# Substitutions in a minibinder against a 2'-5' RNA ligase family protein

The target is a 2'-5' RNA ligase family protein from Lapillicoccus sp.

Target sequence: MVQSVELLLEPAAERGVVRIWDALSEAGLPSQARHTAPSNRPHTTLVALSGLAAETESAVAAAVRGRLPVEAVWGAVTLFGRGPWVLVRLLEPSNGMRGLQAAVADACGVPDDSLSSPRQWTPHVTLARRVARADVDRAIGLVAALAQGEASAGVRVVASAVRRWDGSRRVEWEIGRAQVTPRSSPHDDLGFAAIRRGDPTLRSDTSRGPRNSDQT

Starting binder sequence: MKLIQETSNPNIMYVFDITFHDDGTQTITAAVYRKNADGVWELAGEPTAPQPLPGDSPSFEEYRAMSEAELRARKRELSRRFLGTSDDDQ

This is the structural model for those sequences.
């Protein structure tokens, strides 16, 4: 529960998520912006465990080495749980991102029946927690409005760092980071997958649009 | 690396952000956070400017290996040194 290995987004994608968090908060809705931890920032959890043996730390670092950056595309905005909900934005991971997650899960000894196992892993970024029934439609509508235009499903996301959170000792450290490339345009506002309001299908088939293997 | 120190006041915490440089040196910033009336943590003033740490400071790997008790003692030492707290302080 208090031990995690977390994938961090490149700055442009991170800023895009923070804009969503801020907009939710300004609208008086639940938002991850209201999370109280000083280490609060957008991330995708690779592995979450209740405990991690000290000798495993080197294996996790080795699993991350040489595997950054990794890519995904933004998927759907959806709800987890049965109420009050967790509002999330899904990622459709590249093979590289799946490989990174699998290597970290193996290093951590994640059981096959865990939600952190590669087979059960659902990559996502949390937008809000404890979303009450009365807030659901407004929250989804606001996120969809922010994701107009180019921020639809299939927009590319790059993740460039991995951090370790140790909740027992209250320590955070970086495990790995991609080498910095020259900066891209500051207007690259990635990260908003629209709820597909013009498409009545409920399937979020990962084969639509760019898939995680297309970028090779 | 961030070390988060809870204090005896549940509305105050300290955060020490240690940078391990490629040349083997280390620098630190220290920040105070206060929980406001809405339960949200906010900076309670500007963090310190980056300051050097002594050359015999723990390495990155040594921090990872510390017990909870060792880390707690180190956090109190950093608090005294960089935030001016006393031995009995909160």
């Amino acid at each position: 529960m208090v031990q995690s290995v977390e994938l961090l987004l490149e700055p442009a994608a991170e800023r895009g998520v923070v804009r969503i968090w801020d907009a939710l908060s300004e609208a008086g809705l639940p938002s991850q912006a209201r999370h109280t931890a000083p280490s609060n920032r957008p991330h995708t959890t690779l592995v979450a465990l209740s405990g991690l043996a000290a000798e495993t730390e080197s294996a996790v670092a080795a699993a991350v080495r040489g595997r950054l950056p990794v890519e995904a595309v933004w998927g759907a905005v959806t709800l987890f749980g049965r109420g009050p909900w967790v509002l999330v934005r899904l990622l459709e991971p590249s093979n590289g991102m799946r490989g990174l997650q699998a290597a970290v899960a193996d290093a951590c000894g994640v059981p096959d029946d865990s939600l952190s196992s590669p087979r059960q892993w659902t990559p996502h970024v949390t937008l809000a927690r404890r979303v009450a029934r009365a807030d659901v439609d407004r929250a989804i509508g606001l996120v969809a409005a922010l994701a107009q235009g180019e921020a639809s499903a299939g927009v590319r996301v790059v993740a460039s760092a991995v951090r370790r959170w140790d909740g027992s000792r209250r320590v955070e450290w970086e495990i790995g980071r991609a080498q910095v490339t020259p900066r891209s345009s500051p207007h690259d506002d990635l990260g908003f997958a629209a709820i597909r309001r013009g498409d009545p299908t409920l399937r979020s088939d990962t084969s639509r649009g760019p898939r995680n293997s297309d970028q090779t | 690396m961030k070390l988060i120190q809870e204090t005896s006041n549940p509305n105050i915490m300290y955060v020490f952000d240690i940078t391990f440089h490629d040349d083997g040196t280390q620098t630190i910033t220290a920040a105070v956070y206060r929980k406001n009336a809405d339960g949200v943590w906010e900076l309670a003033g500007e963090p310190t400017a980056p300051q050097p740490l002594p050359g015999d400071s723990p390495s990155f790997e040594e921090y990872r290996a510390m017990s909870e008790a060792e880390l707690r003692a180190r956090k109190r030492e950093l608090s005294r040194r960089f935030l001016g707290t006393s031995d009995d302080d909160q």

Every structure and binding effect described here is a computational prediction, not a measurement.

## Leu3Tyr/Glu6Gln

If Leu3Tyr/Glu6Gln is applied to the binder, predicted binding drops sharply. In the binder's first strand, Leu3 rests against target Val171, and Glu6 forms a salt bridge with target Arg170. The variant cannot be placed reliably, but losing the negative charge and crowding the valine are both plausible costs.

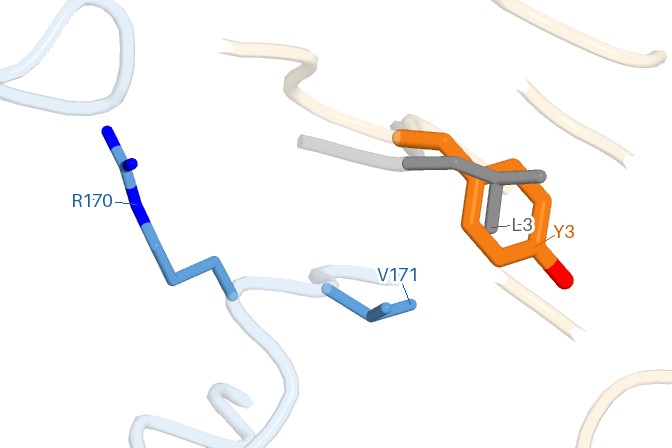
Leu3Tyr beside target Arg170 and Val171, with the old side chain gray, the new one orange and target residues blue. Here and below, any dashes link polar atoms that lie close in one sampled model; the text goes by what most predictions agree on, which may be fewer bonds.

## Glu6Arg/Arg64Tyr

The modelled interaction of Glu6Arg/Arg64Tyr loses much of the starting design's strength. A positive charge replaces the partner of target Arg170, inviting repulsion, while the first helix loses the arginine that lies against target Trp173. The new contacts are uncertain.

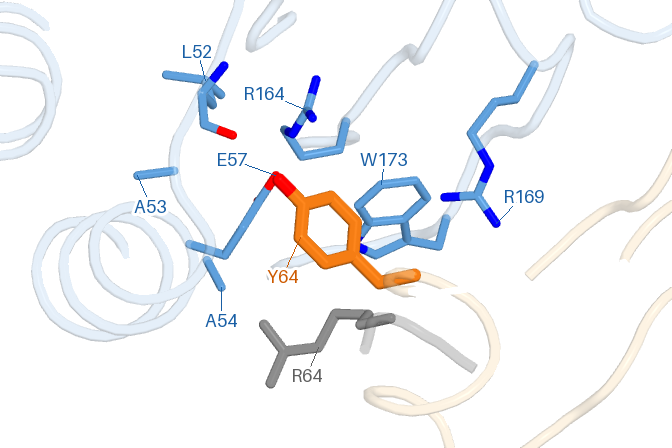
Arg64Tyr near target Glu57, Arg169 and Trp173.

## Ala65Thr/Leu71Ala

The Ala65Thr/Leu71Ala variant's predicted grip is looser than before. Binder Ala65 only grazes target Arg169, whereas Leu71, in the second helix, nestles against both Arg169 and Val171. Alanine may be too short to fill that space, though no dependable structure confirms this.

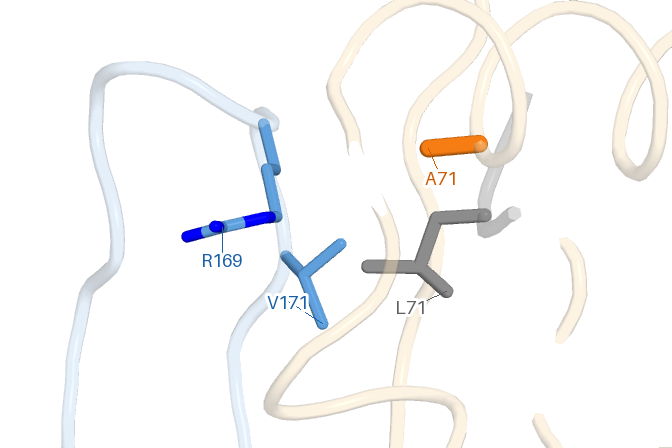
Leu71Ala beside target Arg169 and Val171.

## Phe60Met/Ser67Gln

With Phe60Met/Ser67Gln, binding is expected to fall steeply. Phe60 in the binder's first helix meets target Trp173, while loop residue Ser67 hardly reaches target Arg169. The lost contact between aromatic rings is the likelier cause, although the variant's position is unresolved.

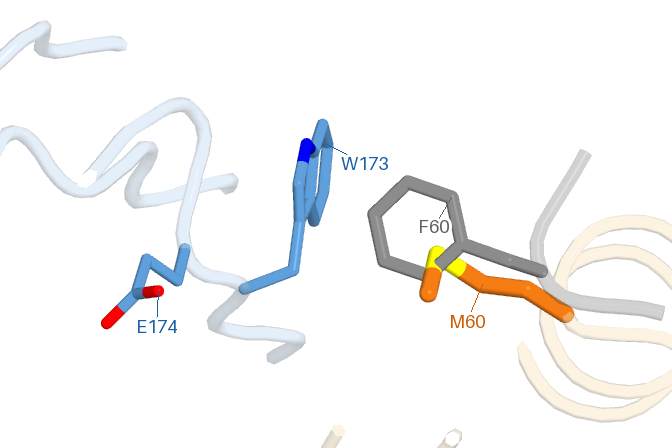
Phe60Met laid onto the earlier pose, near target Trp173 and Glu174.

## Tyr33Phe/Trp41Gln

The computed interaction of Tyr33Phe/Trp41Gln loses strength against the starting design. These positions, in the binder's third and fourth strands, still touch target Pro38 and Thr36, respectively. The contacts alone don't explain the decline; the missing hydroxyl or the loss of tryptophan's broad face may matter.

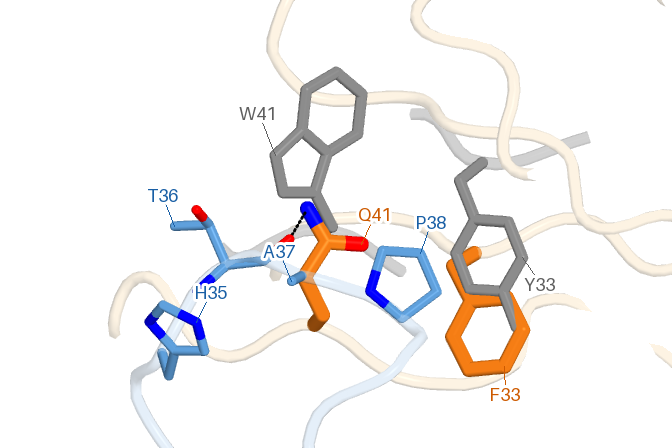
Tyr33Phe/Trp41Gln along the target stretch from His35 to Pro38.

## Val40Asn/Arg64Phe

The Val40Asn/Arg64Phe variant is predicted to hold the target more loosely. Val40, in the binder's fourth strand, only brushes target Thr36, while Arg64 leans on target Trp173. Without a trustworthy arrangement for the variant, neither substitution can be singled out.

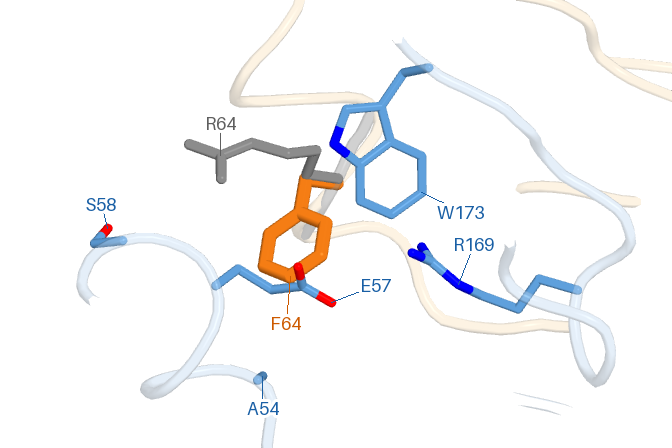
Arg64Phe laid onto the earlier pose, near target Glu57, Arg169 and Trp173.

## Trp41Thr/Arg64Trp

If the binder takes Trp41Thr/Arg64Trp, predicted binding goes down. Thr41 stays against target Thr36 and adds a hydrogen bond to its backbone. Trp64 keeps the backbone hydrogen bond to target Arg169 and the contact with Trp173, and also reaches Glu57. Elsewhere, binder Lys35 meets Thr36, while binder Glu68 leaves Arg169.

New contacts evidently need not improve a design. Arginine's positive charge may suit the neighbourhood of target Glu57 better than a neutral ring does.

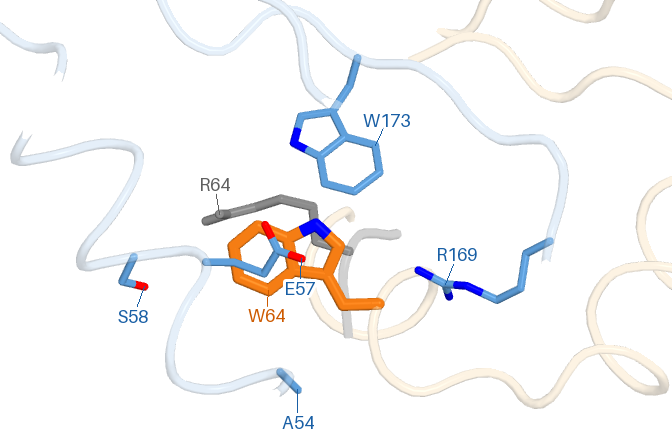
Arg64Trp among target Glu57, Arg169 and Trp173.

## Leu3Lys/Ile4Val

The modelled interaction of Leu3Lys/Ile4Val is far weaker than the starting design's. Binder Leu3 covers target Val171, and Ile4 fits against target Trp165 and Arg170. Adding a charge at one position and trimming the other probably erodes this hydrophobic packing, though the resulting geometry is unclear.

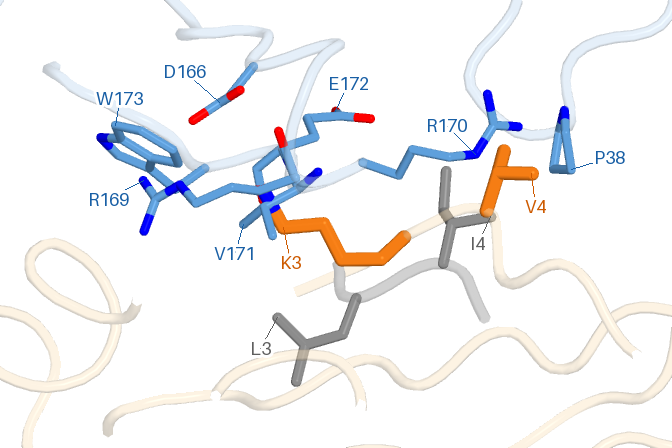
Leu3Lys/Ile4Val laid onto the earlier pose, near target Pro38, Arg170 and Val171.

## Val40Thr/Phe60Arg

The Val40Thr/Phe60Arg variant's computed grip is much looser, and it has no well-defined placement. Threonine resembles valine in shape at a marginal contact with target Thr36. Suspicion therefore falls more on binder position 60, where target Trp173 again loses its aromatic partner.

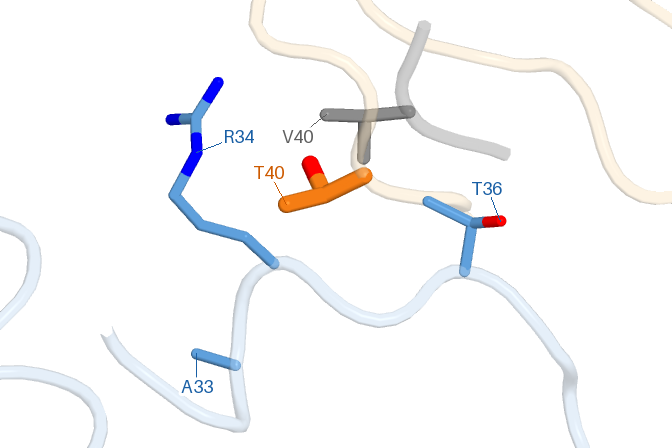
Val40Thr near target Ala33, Arg34 and Thr36.

## Ser8Gly/Tyr14Lys

If Ser8Gly/Tyr14Lys is applied, predicted binding goes up. This becomes the best design so far, and both substitutions carry forward.

Neither binder position, 8 in a loop or 14 in the second strand, touches the target consistently before or after. Binder Glu68 even loses its contact with target Arg169. The contacts don't explain the gain, which might instead reflect the binder's own fold.

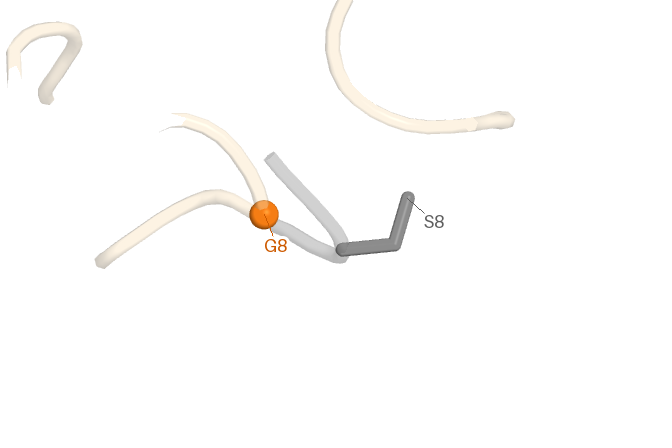
Ser8Gly, with no target residue close enough to draw.

## Met1Lys/Leu71Phe

The predicted interaction of Met1Lys/Leu71Phe loses a great deal of strength against the best design so far. Binder Met1 spans target Val171 and Trp173, and binder Leu71 touches the same valine. The variant cannot be positioned with confidence, but lysine may bring unwelcome charge to this patch, and phenylalanine may be too bulky.

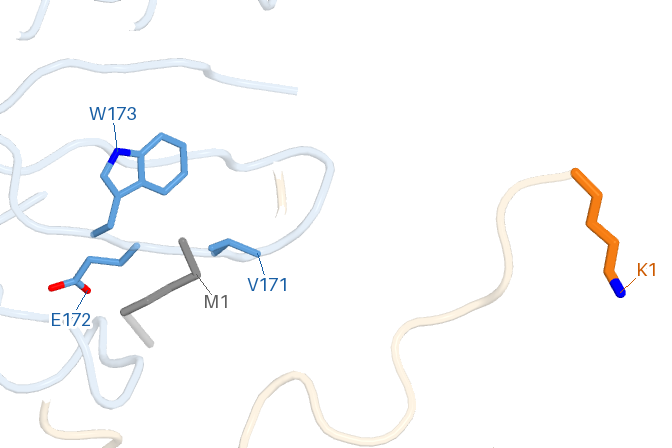
Met1Lys laid onto the earlier pose, beside target Val171, Glu172 and Trp173.

## Ile4Asp/Met13Val

The Ile4Asp/Met13Val variant's modelled grip is looser than before. The binder shifts, and Asp4 keeps its contact and backbone pairing with target Arg170 but loses Trp165. Val13, in the second strand, touches target Pro38 as methionine did. A short, charged aspartate is probably a poor substitute for isoleucine against a tryptophan ring.

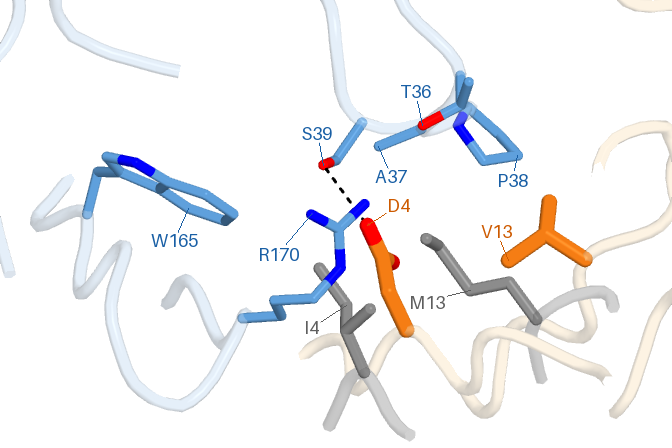
Ile4Asp/Met13Val near target Pro38, Trp165 and Arg170.

## Tyr63Phe/Arg64Ala

With Tyr63Phe/Arg64Ala, binding is expected to go down. Both helix positions still hydrogen bond to target Arg169, since they do so through the binder's backbone. Ala64, however, no longer reaches target Trp173. That may account for the loss, although Tyr63's hydroxyl disappears at the same time.

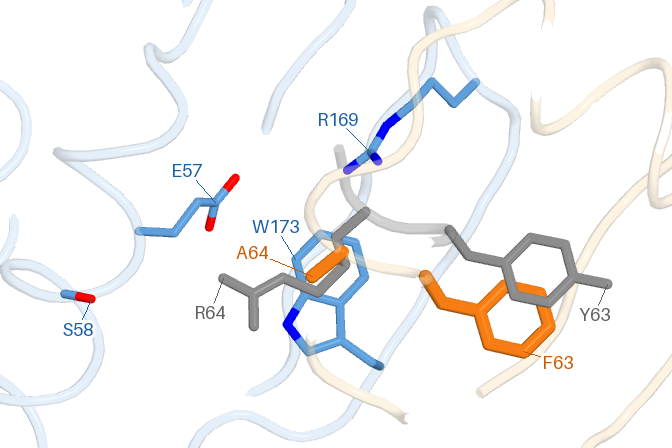
Tyr63Phe/Arg64Ala near target Glu57, Ser58, Arg169 and Trp173.

## Leu3Ile/Ala65Asn

The computed interaction of Leu3Ile/Ala65Asn roughly keeps the strength of the best design so far, and the pair is not adopted. Ile3 preserves the contact with target Val171, suggesting that a similar hydrophobic side chain serves here. Asn65 makes no lasting contact where alanine had only a faint one, and binder Glu68 returns to target Arg169.

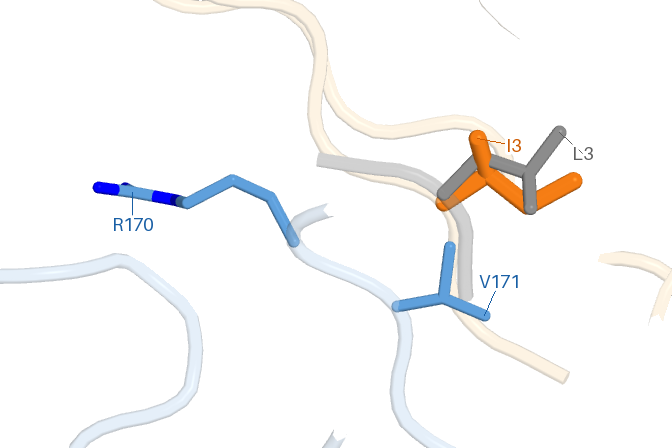
Leu3Ile beside target Arg170 and Val171.

## Val40Ser/Leu71Ile

The Val40Ser/Leu71Ile variant's predicted grip is tighter than before, making it the best design so far, with both substitutions kept. Binder Val40 by now rests against target Arg34, and serine retains that contact. Ile71 likewise keeps target Arg169 and Val171. Meanwhile, binder Glu68 gains target Ser168, and binder Trp41 stops packing against target Thr36.

Isoleucine offers leucine's volume with different branching and may fit more snugly, while serine may suit its polar neighbour. Either could be responsible.

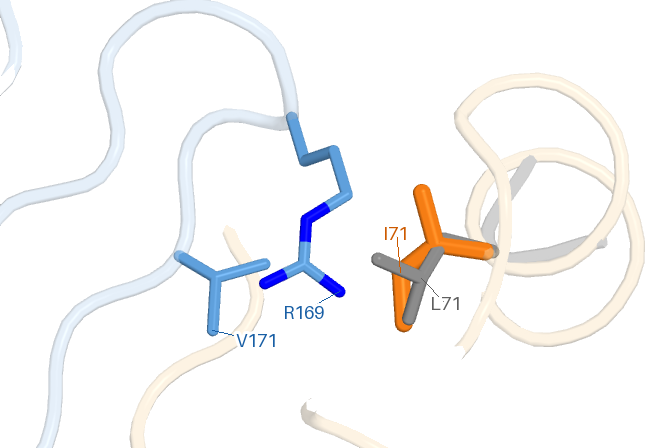
Leu71Ile beside target Arg169 and Val171, with the old binder laid onto the new pose.

## Ile4Lys/Asp17Tyr

If Ile4Lys/Asp17Tyr is applied, predicted binding falls sharply. Lys4 keeps target Trp165 and the backbone pairing with Arg170, and adds a hydrogen bond to target Ser39, but no longer packs against Arg170. In the second strand, Tyr17 reaches target Ile195, where aspartate had no stable partner. Binder Lys2 also gains a salt bridge with target Glu172.

The binder shifts as well, so these additions may come at the expense of the overall fit.

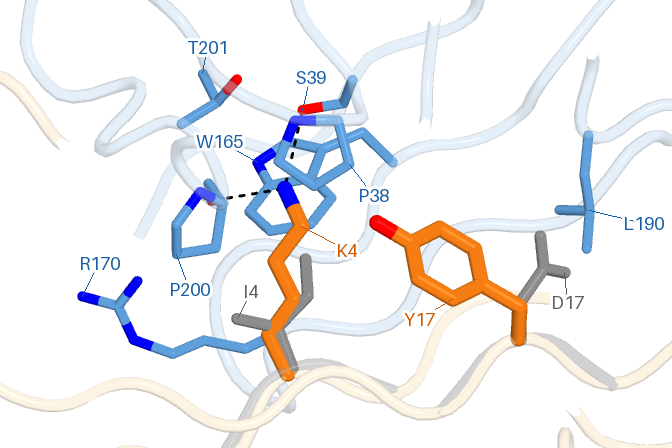
Ile4Lys/Asp17Tyr near target Ser39, Trp165 and Arg170, with the old binder laid onto the new pose.

## The final design

The best design overall carries Ser8Gly/Tyr14Lys/Val40Ser/Leu71Ile and is predicted to bind far better than the starting design.

Final binder sequence: MKLIQETGNPNIMKVFDITFHDDGTQTITAAVYRKNADGSWELAGEPTAPQPLPGDSPSFEEYRAMSEAEIRARKRELSRRFLGTSDDDQ

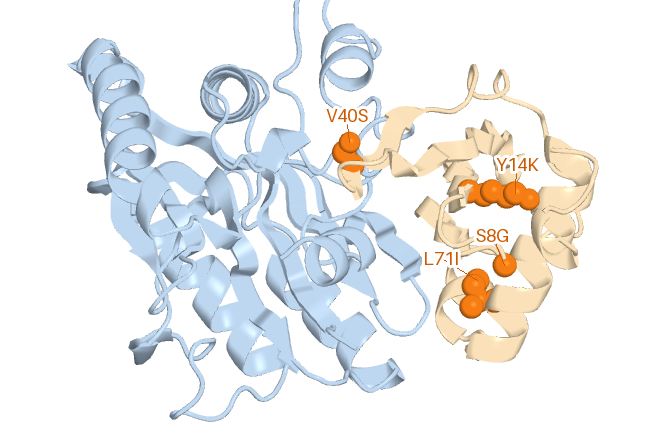
The final complex, with the target pale blue, the binder pale orange and the side chains that differ from the start as orange spheres.

## What this target wants from a binder

The predictions favor a binder built around the target stretch from Arg169 to Trp173. Binder Lys2 and Ile4 pair backbones with target Glu172 and Arg170. The backbones of binder Tyr63, Arg64 and Met66 hold target Arg169, whose own backbone bonds to binder Lys75.

Around this framework, they favor hydrophobic binder side chains: methionine at 1, leucine or isoleucine at 3 and 71, isoleucine at 4 and phenylalanine at 60. Binder Glu6 supplies a negative charge for target Arg170, and binder Arg64 lays a long side chain against target Trp173. Nearby, binder Val15 and Tyr33 meet target Pro38, binder Trp41 makes a backbone hydrogen bond to target Thr36, and the binder's small, polar Ser40 sits against target Arg34.

Because the substitutions come in pairs, individual preferences remain inferences. Still, the predictions argue against charge at binder positions 1, 3 and 4, against replacing Glu6, Trp41, Phe60 or Arg64, and against much smaller or bulkier residues at 71. They favor preserving the central contacts while exploring modest changes in shape and positions away from the interface.